The target was an acyl-CoA thioesterase from Eubacteriales.

Target sequence: MRKYETEIRVIYADTDAMGIVYHTNYIKWFEAGRNEYLRQIGYPYSRLEEEGVWLPVAAVNCEYKAPARYDDILLIQTGVAEMKAATVIIKYEIYNKETGELLVTGNSKHAITDPQLKPIRLKKVNPDLFERIMSDI

Starting nanobody, numbered sequentially: EVQLVESGGGLVQTGDSLRLSCAASGSSFSFYDMAWFRQAPGKQRELVARVTSLGRTTYADFAKVRFTISRDTAKQTVYLQMSSLRPEDTAVYYCAVFDWGKEYWGQGTQVTVSS

Here is the predicted structure of the unmutated complex.
């Protein structure tokens, strides 16, 4: 499963009064990693939309291993764990870049739909994208 | 079973260079990160350098200038070239493989830098 990467620096807006990252921000950062993954494989979300492919989130799971703090640099690693006919499971890991400590793991489950949220089969509708994702699993 | 074997440690003088290597065997990894950590007596283990599956490198501040991490992906091997060694670099050096939340660790190799 190929890993795709992006980085963010934690700012005060991401933290509580003690400078510890508030947990909902990790879900936002999963989205950042997912968007960067799609961009790096040549299918930024704008291109998916033009081609009639939507990826609504069906479920998100987070496991918090250790805290992140103000001014930490977070390394966000993203990859597709599983591809089905009309669903995809994406996996995430977030590290403290400086210490190498694993902070958060998670996954998201996405339906593969048209703009009316009707399920579509990616292999049939966009075989190039399907094969591109499968090459990384 | 997965095994990581470090080599290249030893006793050297201040200012010397040393090259560590670590080979991972017992499994074929496709997309994995490799790293070097070190632990000095009475201290916590700390990151030295990491190289990702895409070849991106990260260094601890103390290592940025003097150490270079590299890898041979086909041999599942990671290297640490250490230059201008100092007594504070004395530690057990561990290699690690990170494969999606699974961590594999070597037994460590001792590096001792005398003044």
């Amino acid at each position: 499963m190929r890993k795709y990467e992006t980085e963010i620096r934690v700012i005060y807006a991401d933290t509580d009064a003690m400078g510890i990252v508030y947990h909902t921000n990790y879900i936002k950062w999963f989205e950042a990693g997912r968007n960067e993954y799609l961009r790096q494989i040549g299918y930024p979300y704008s291109r998916l939309e033009e081609e009639g492919v939507w990826l609504p989130v069906a479920a998100v799971n987070c496991e918090y291993k250790a805290p992140a703090r103000y001014d930490d640099i977070l390394l966000i690693q993203t990859g597709v764990a599983e591809m089905k006919a009309a669903t995809v499971i994406i996996k995430y890991e977030i590290y403290n870049k400086e210490t190498g400590e694993l902070l958060v793991t998670g996954n998201s489950k996405h339906a593969i739909t048209d703009p009316q949220l009707k399920p579509i089969r990616l292999k049939k509708v966009n075989p190039d994208l399907f094969e591109r994702i499968m090459s990384d699993i | 079973e997965v095994q990581l074997v470090e080599s290249g440690g030893g006793l050297v003088q201040t200012g010397d260079s040393l090259r560590l290597s670590c080979a991972a065997s017992g499994s074929s990894f496709s997309f994995y990160d490799m790293a070097w950590f070190r632990q000095a007596p009475g201290k916590q283990r700390e990151l030295v350098a990491r190289v990702t599956s895409l070849g991106r490198t990260t260094y601890a501040d103390f290592a940025k200038v003097r150490f270079t991490i590299s890898r041979d992906t086909a041999k599942q091997t990671v290297y640490l070239q250490m230059s201008s060694l100092r007594p504070e670099d004395t530690a057990v050096y561990y290699c690690a493989v990170f494969d999606w939340g699974k961590e594999y660790w070597g037994q460590g190799t001792q590096v001792t830098v005398s003044s």

All structures and binding effects described here were computed, not measured.

The first candidate was R50W+R56K+T58D, in CDR2. Binder R50 lay against target Y95, near the like-charged K3, while R56 paired with target E7 and T58 rested on target K97. The variant was predicted to be less able to bind and was dropped. It had no reliable pose, leaving the cause unclear.

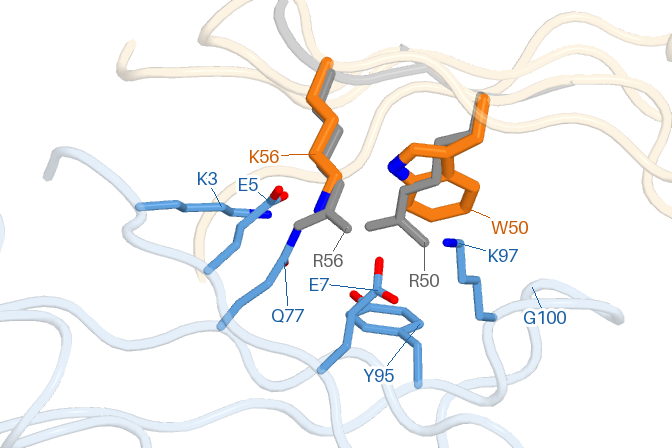
R50W and R56K overlaid on the earlier pose near target K3, E7 and Y95, with old side chains gray, new ones orange and target residues blue. These views use one predicted model apiece and draw its polar contacts as dashes; some don't hold up in repeat predictions, and the text doesn't count them.

In F31W+R50L+F98V, R50 changed again, along with F31, which lay on target M1 and R2, and F98, which grazed target K3 and Y95. The modelled grip loosened, and the starting design remained the parent sequence. No dependable pose emerged to implicate any one swap.

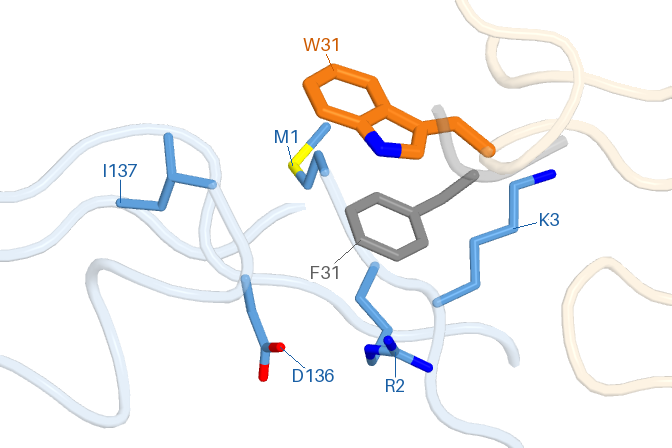
F31W overlaid on the earlier pose near target M1, R2 and K3.

L54Q+T58N replaced a leucine touching target R2 and a threonine touching target K97. The pair made a far better predicted binder, which became the parent sequence. Q54 settled against target Y4 and E5, hydrogen-bonding to the E5 backbone and to Q40, whereas N58 only brushed target K97, E98 and T99. The glutamine probably reached polar partners that leucine could not satisfy, although neither swap was tested alone.

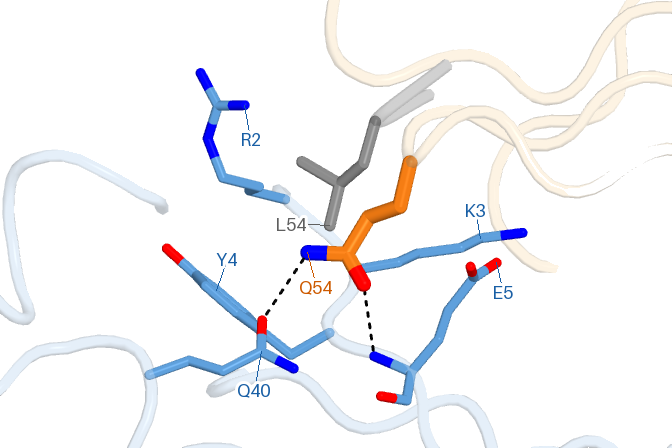
L54Q beside target R2, Y4, E5 and Q40.

F31D+G101H altered the CDR1 ring lying on target M1 and R2, and a CDR3 glycine that skimmed target E93. The candidate showed a large computed loss of affinity and was discarded. Its pose was uncertain, but aspartate may have offered too little nonpolar surface, or histidine too much bulk.

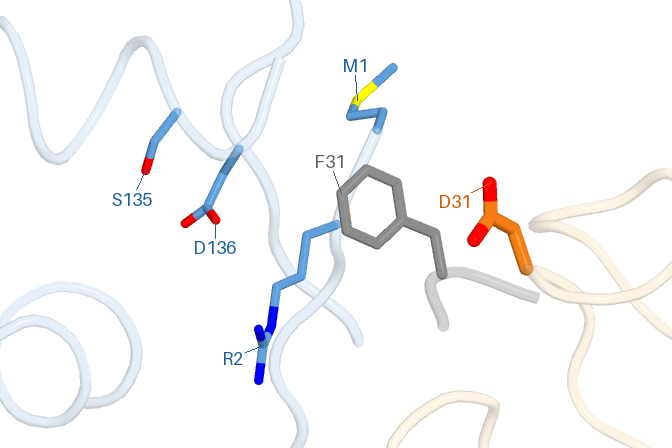
F31D near target M1, R2 and D136.

F31L+R50V+S53N+W100S changed F31 again, R50 at the edge of target Y95 and G100, and S53 at the edge of target K3. It also replaced W100, which hydrogen-bonded to the target's M1 backbone and nestled among M1, K3, Q77 to G79 and K91 to E93. Predicted affinity was much lower, so the parent sequence stood. No credible pose was found. Losing the broad indole ring was a plausible cause, though an unproven one.

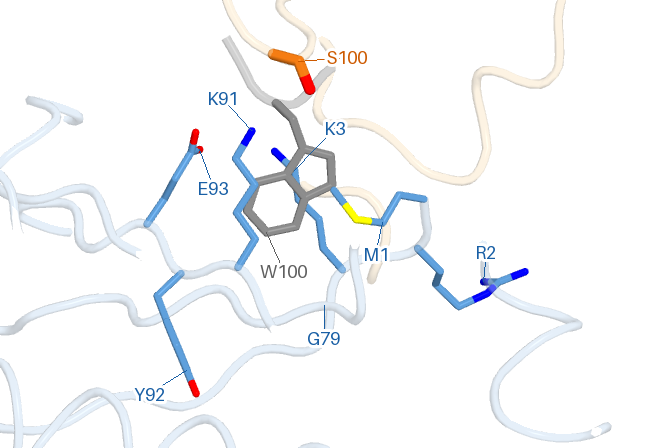
W100S overlaid on the earlier pose among target M1, K3, G79 and K91 to E93.

T52S+N58D replaced a threonine hydrogen-bonded to target E5 and the asparagine near target K97. This candidate was expected to bind more loosely and was set aside. D58 formed a salt bridge with K97 but also approached the target's acidic E5 and E7. S52 scarcely reached E5, and binder Q54 lost its hydrogen bonds to E5 and Q40. Repulsion and lost bonds may have outweighed the new ion pairing.

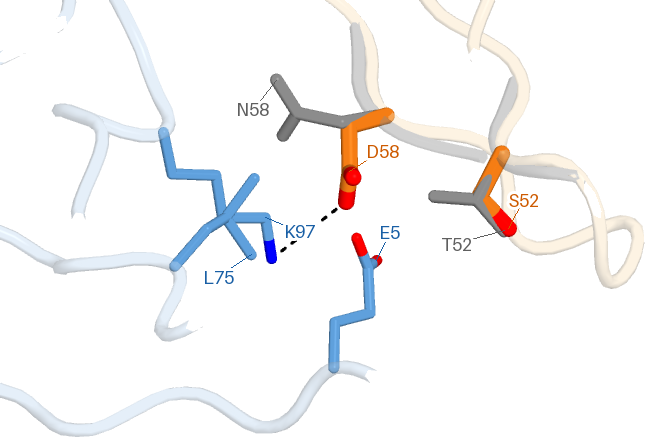
N58D and T52S near target E5 and K97, with the old binder overlaid on the new pose.

S30Q+F31L+R50P+F98W involved S30 and F31 by the target's N-terminus, R50 near target Y95, and F98 near target K3. The variant was predicted to be much less able to bind and was rejected. It lacked a trustworthy pose. Proline can disrupt a strand and might have done so here, but every other replacement of R50 had also come in a candidate without a clear pose.

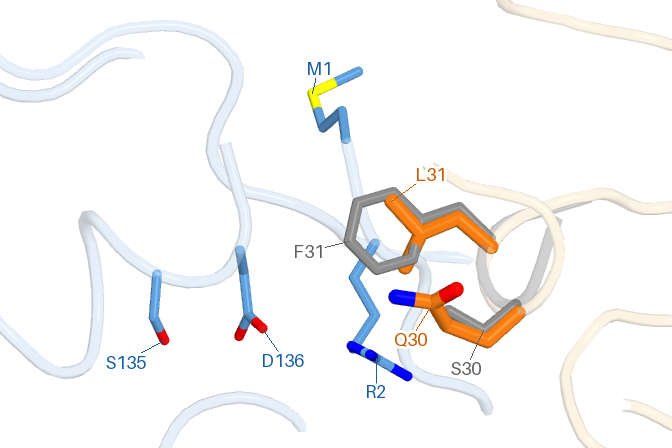
F31L and S30Q overlaid on the earlier pose near target M1 and R2.

S30E+F31L+E103Q changed the serine that grazed target R2, the phenylalanine on target M1 and R2, and a CDR3 glutamate with no lasting contact. The computed grip tightened, giving a new parent sequence. L31 kept the packing, E30 only grazed R2, and Q103 stayed clear. Elsewhere, binder R50 gained a salt bridge with target E5 and R56 bonded to its backbone, while T52 released E5 and Q54 traded the E5 backbone for that of K3. The swapped residues' own contacts did not explain the gain.

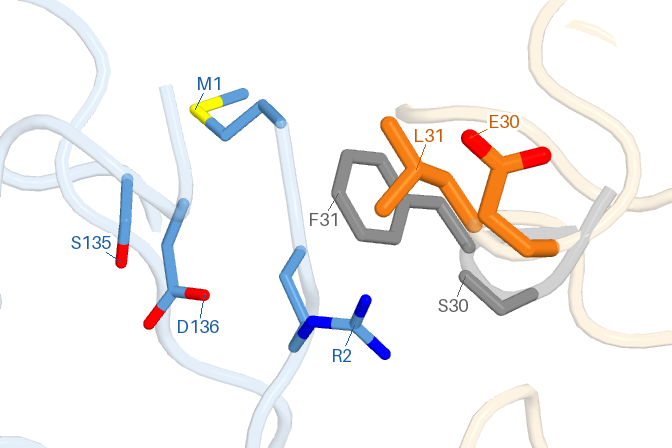
F31L and S30E beside target M1 and R2.

D33S removed a CDR1 aspartate that paired with target K3 and hydrogen-bonded to target Q77, despite lying near the like-charged E5. The swap made a poorer predicted binder and was not kept. S33 hydrogen-bonded to E5 instead. The bonds to K3 and Q77 were apparently worth more than this new bond and the relief from repulsion.

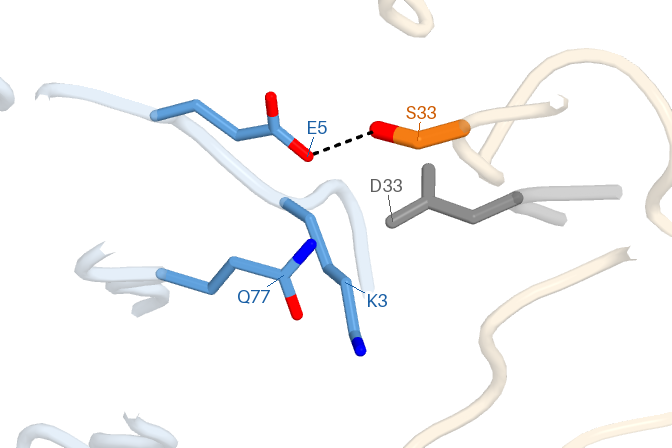
D33S among target K3, E5 and Q77.

T52S was then tried alone, at a threonine that now hardly touched target E5. The candidate showed a computed gain in affinity and became the parent sequence. S52 made equally little contact, but binder Q54 regained its bonds to the target's E5 backbone and Q40, and D33 packed against target K3, at the cost of some other backbone bonds. Removing a methyl group may have let CDR2 reseat. The result cast suspicion on N58D in the earlier pairing, although the parent sequence had since changed.

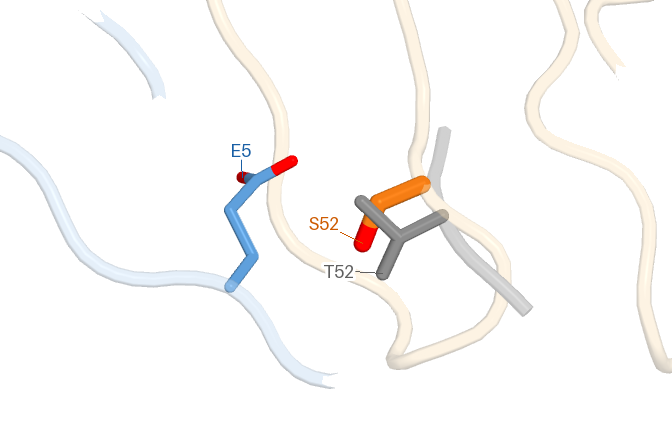
T52S beside target E5.

M34F+F98Y changed a methionine with no persistent target contact and the ring resting on target Y95. Predicted affinity was about the same, and the parent sequence was retained. F34 stayed out of contact, while Y98 kept the packing and hydrogen-bonded to the target's G100 backbone. Binder R56 exchanged its salt bridge with target E5 for a backbone bond, so gains and losses may have cancelled.

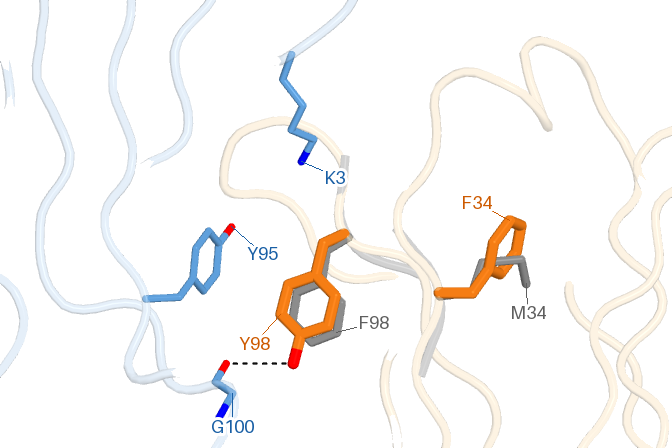
F98Y and M34F, with target K3, Y95 and G100.

R56G+N58E+F98Y removed an arginine paired with target E5 and E7 and an asparagine now bonded to the target's K97 backbone, and again altered the ring on target Y95. The candidate was expected to bind far more loosely and was abandoned. G56 made no lasting contact, and Y98 still packed on Y95. E58 paired with K97 but sat near target E7. As with D58, an acid seemed ill-suited to this spot, and the loss of the side chain at 56 may have compounded the problem.

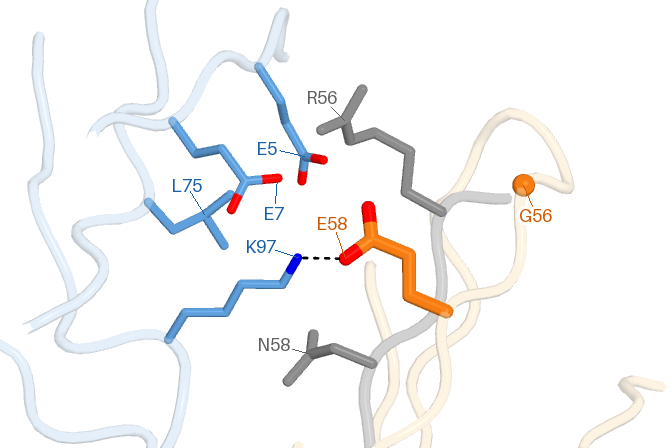
N58E and R56G near target E5, E7 and K97.

R56N+N58F replaced the same arginine and asparagine, with their links to target E5, E7 and K97. The variant was predicted to be far less able to bind, leaving the parent sequence unchanged. N56 only brushed E5, and F58 lay on target K97 and E98 without the backbone hydrogen bond. Added packing apparently could not replace the lost polar links.

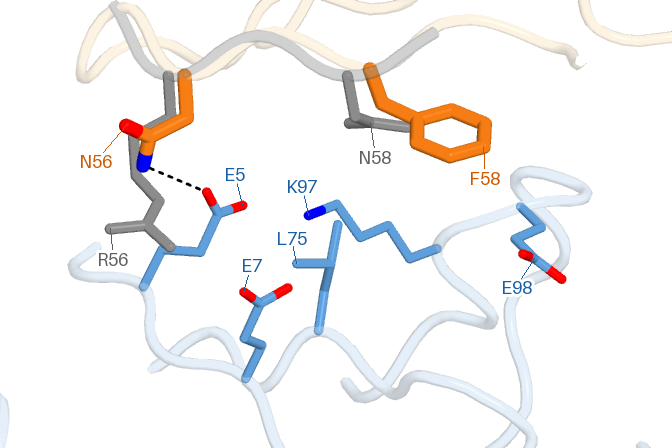
N58F and R56N near target E5, E7, K97 and E98.

Y32W+M34F+R56N+F98Y combined swaps at two CDR1 residues lacking steady contacts with changes to the arginine on target E5 and E7 and the ring on target Y95. The modelled grip tightened, and this became the parent sequence. N56 hydrogen-bonded to E5, Y98 bonded to the target's G100 backbone, and W32 and F34 stayed out of contact. Because M34F+F98Y had been neutral, the gain probably required Y32W, R56N or both. Arginine was evidently dispensable at 56 in this setting, which pointed toward N58F as the trouble in the previous candidate.

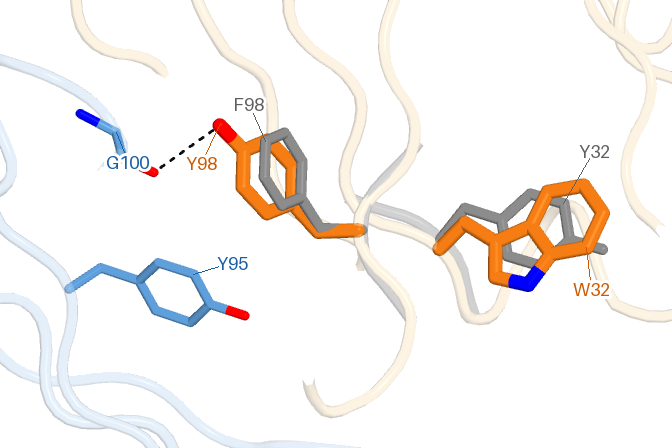
F98Y and Y32W, with target Y95 and G100.

S53F+N56Y put aromatic rings in place of a serine skimming target K3 and the asparagine bonded to target E5. The pair made a far poorer predicted binder and was not adopted. No reliable pose was obtained, though the rings may have crowded this polar patch.

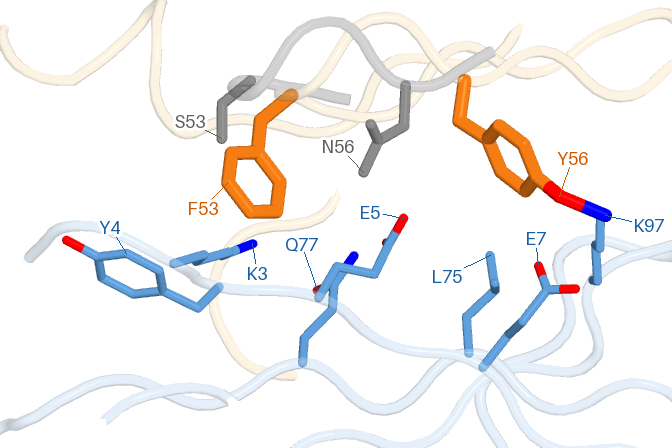
S53F and N56Y near target K3, E5 and E7.

The best design therefore carried S30E+F31L+Y32W+M34F+T52S+L54Q+R56N+T58N+F98Y+E103Q. It had a confidently modelled interface and was predicted to bind far better than the starting nanobody.

Final sequence: EVQLVESGGGLVQTGDSLRLSCAASGSSFELWDFAWFRQAPGKQRELVARVSSQGNTNYADFAKVRFTISRDTAKQTVYLQMSSLRPEDTAVYYCAVYDWGKQYWGQGTQVTVSS

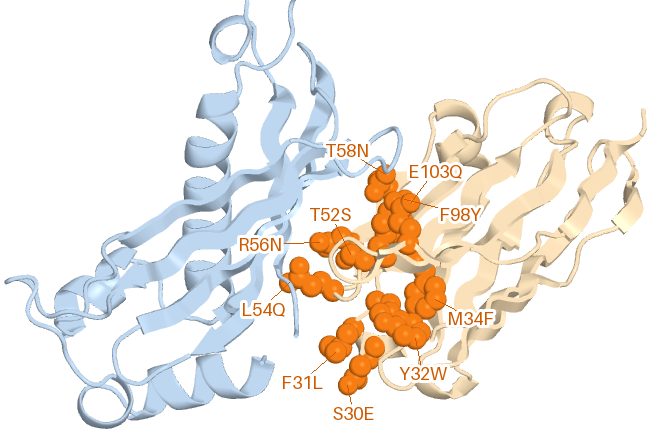
The final complex, with the target pale blue, the binder pale orange and side chains that differ from the start as orange spheres.

The predictions favored a binder that met this target's exposed strands with well-placed polar groups around an aromatic anchor. Binder W100 supplied the anchor between the target's N-terminus and the strands bearing G79 and E93, with the G101 backbone bonding to E93. Leucine at binder position 31 sufficed against target R2, an aromatic ring at 98 covered target Y95, and framework L47 rested on target T99.

The favored polar groups were an aspartate at 33 for target K3 and Q77, an arginine at 50 for target E5, and a glutamine at 54 for the target's E5 backbone and Q40. A small serine suited 52, while asparagines at 56 and 58 bonded to target E5 and the K97 backbone. The predictions argued against removing the charge of D33. Less conclusively, since these swaps never came alone, they also discouraged replacing R50 or W100, placing an acid at 58, and adding bulky rings at 53, 56 or 58.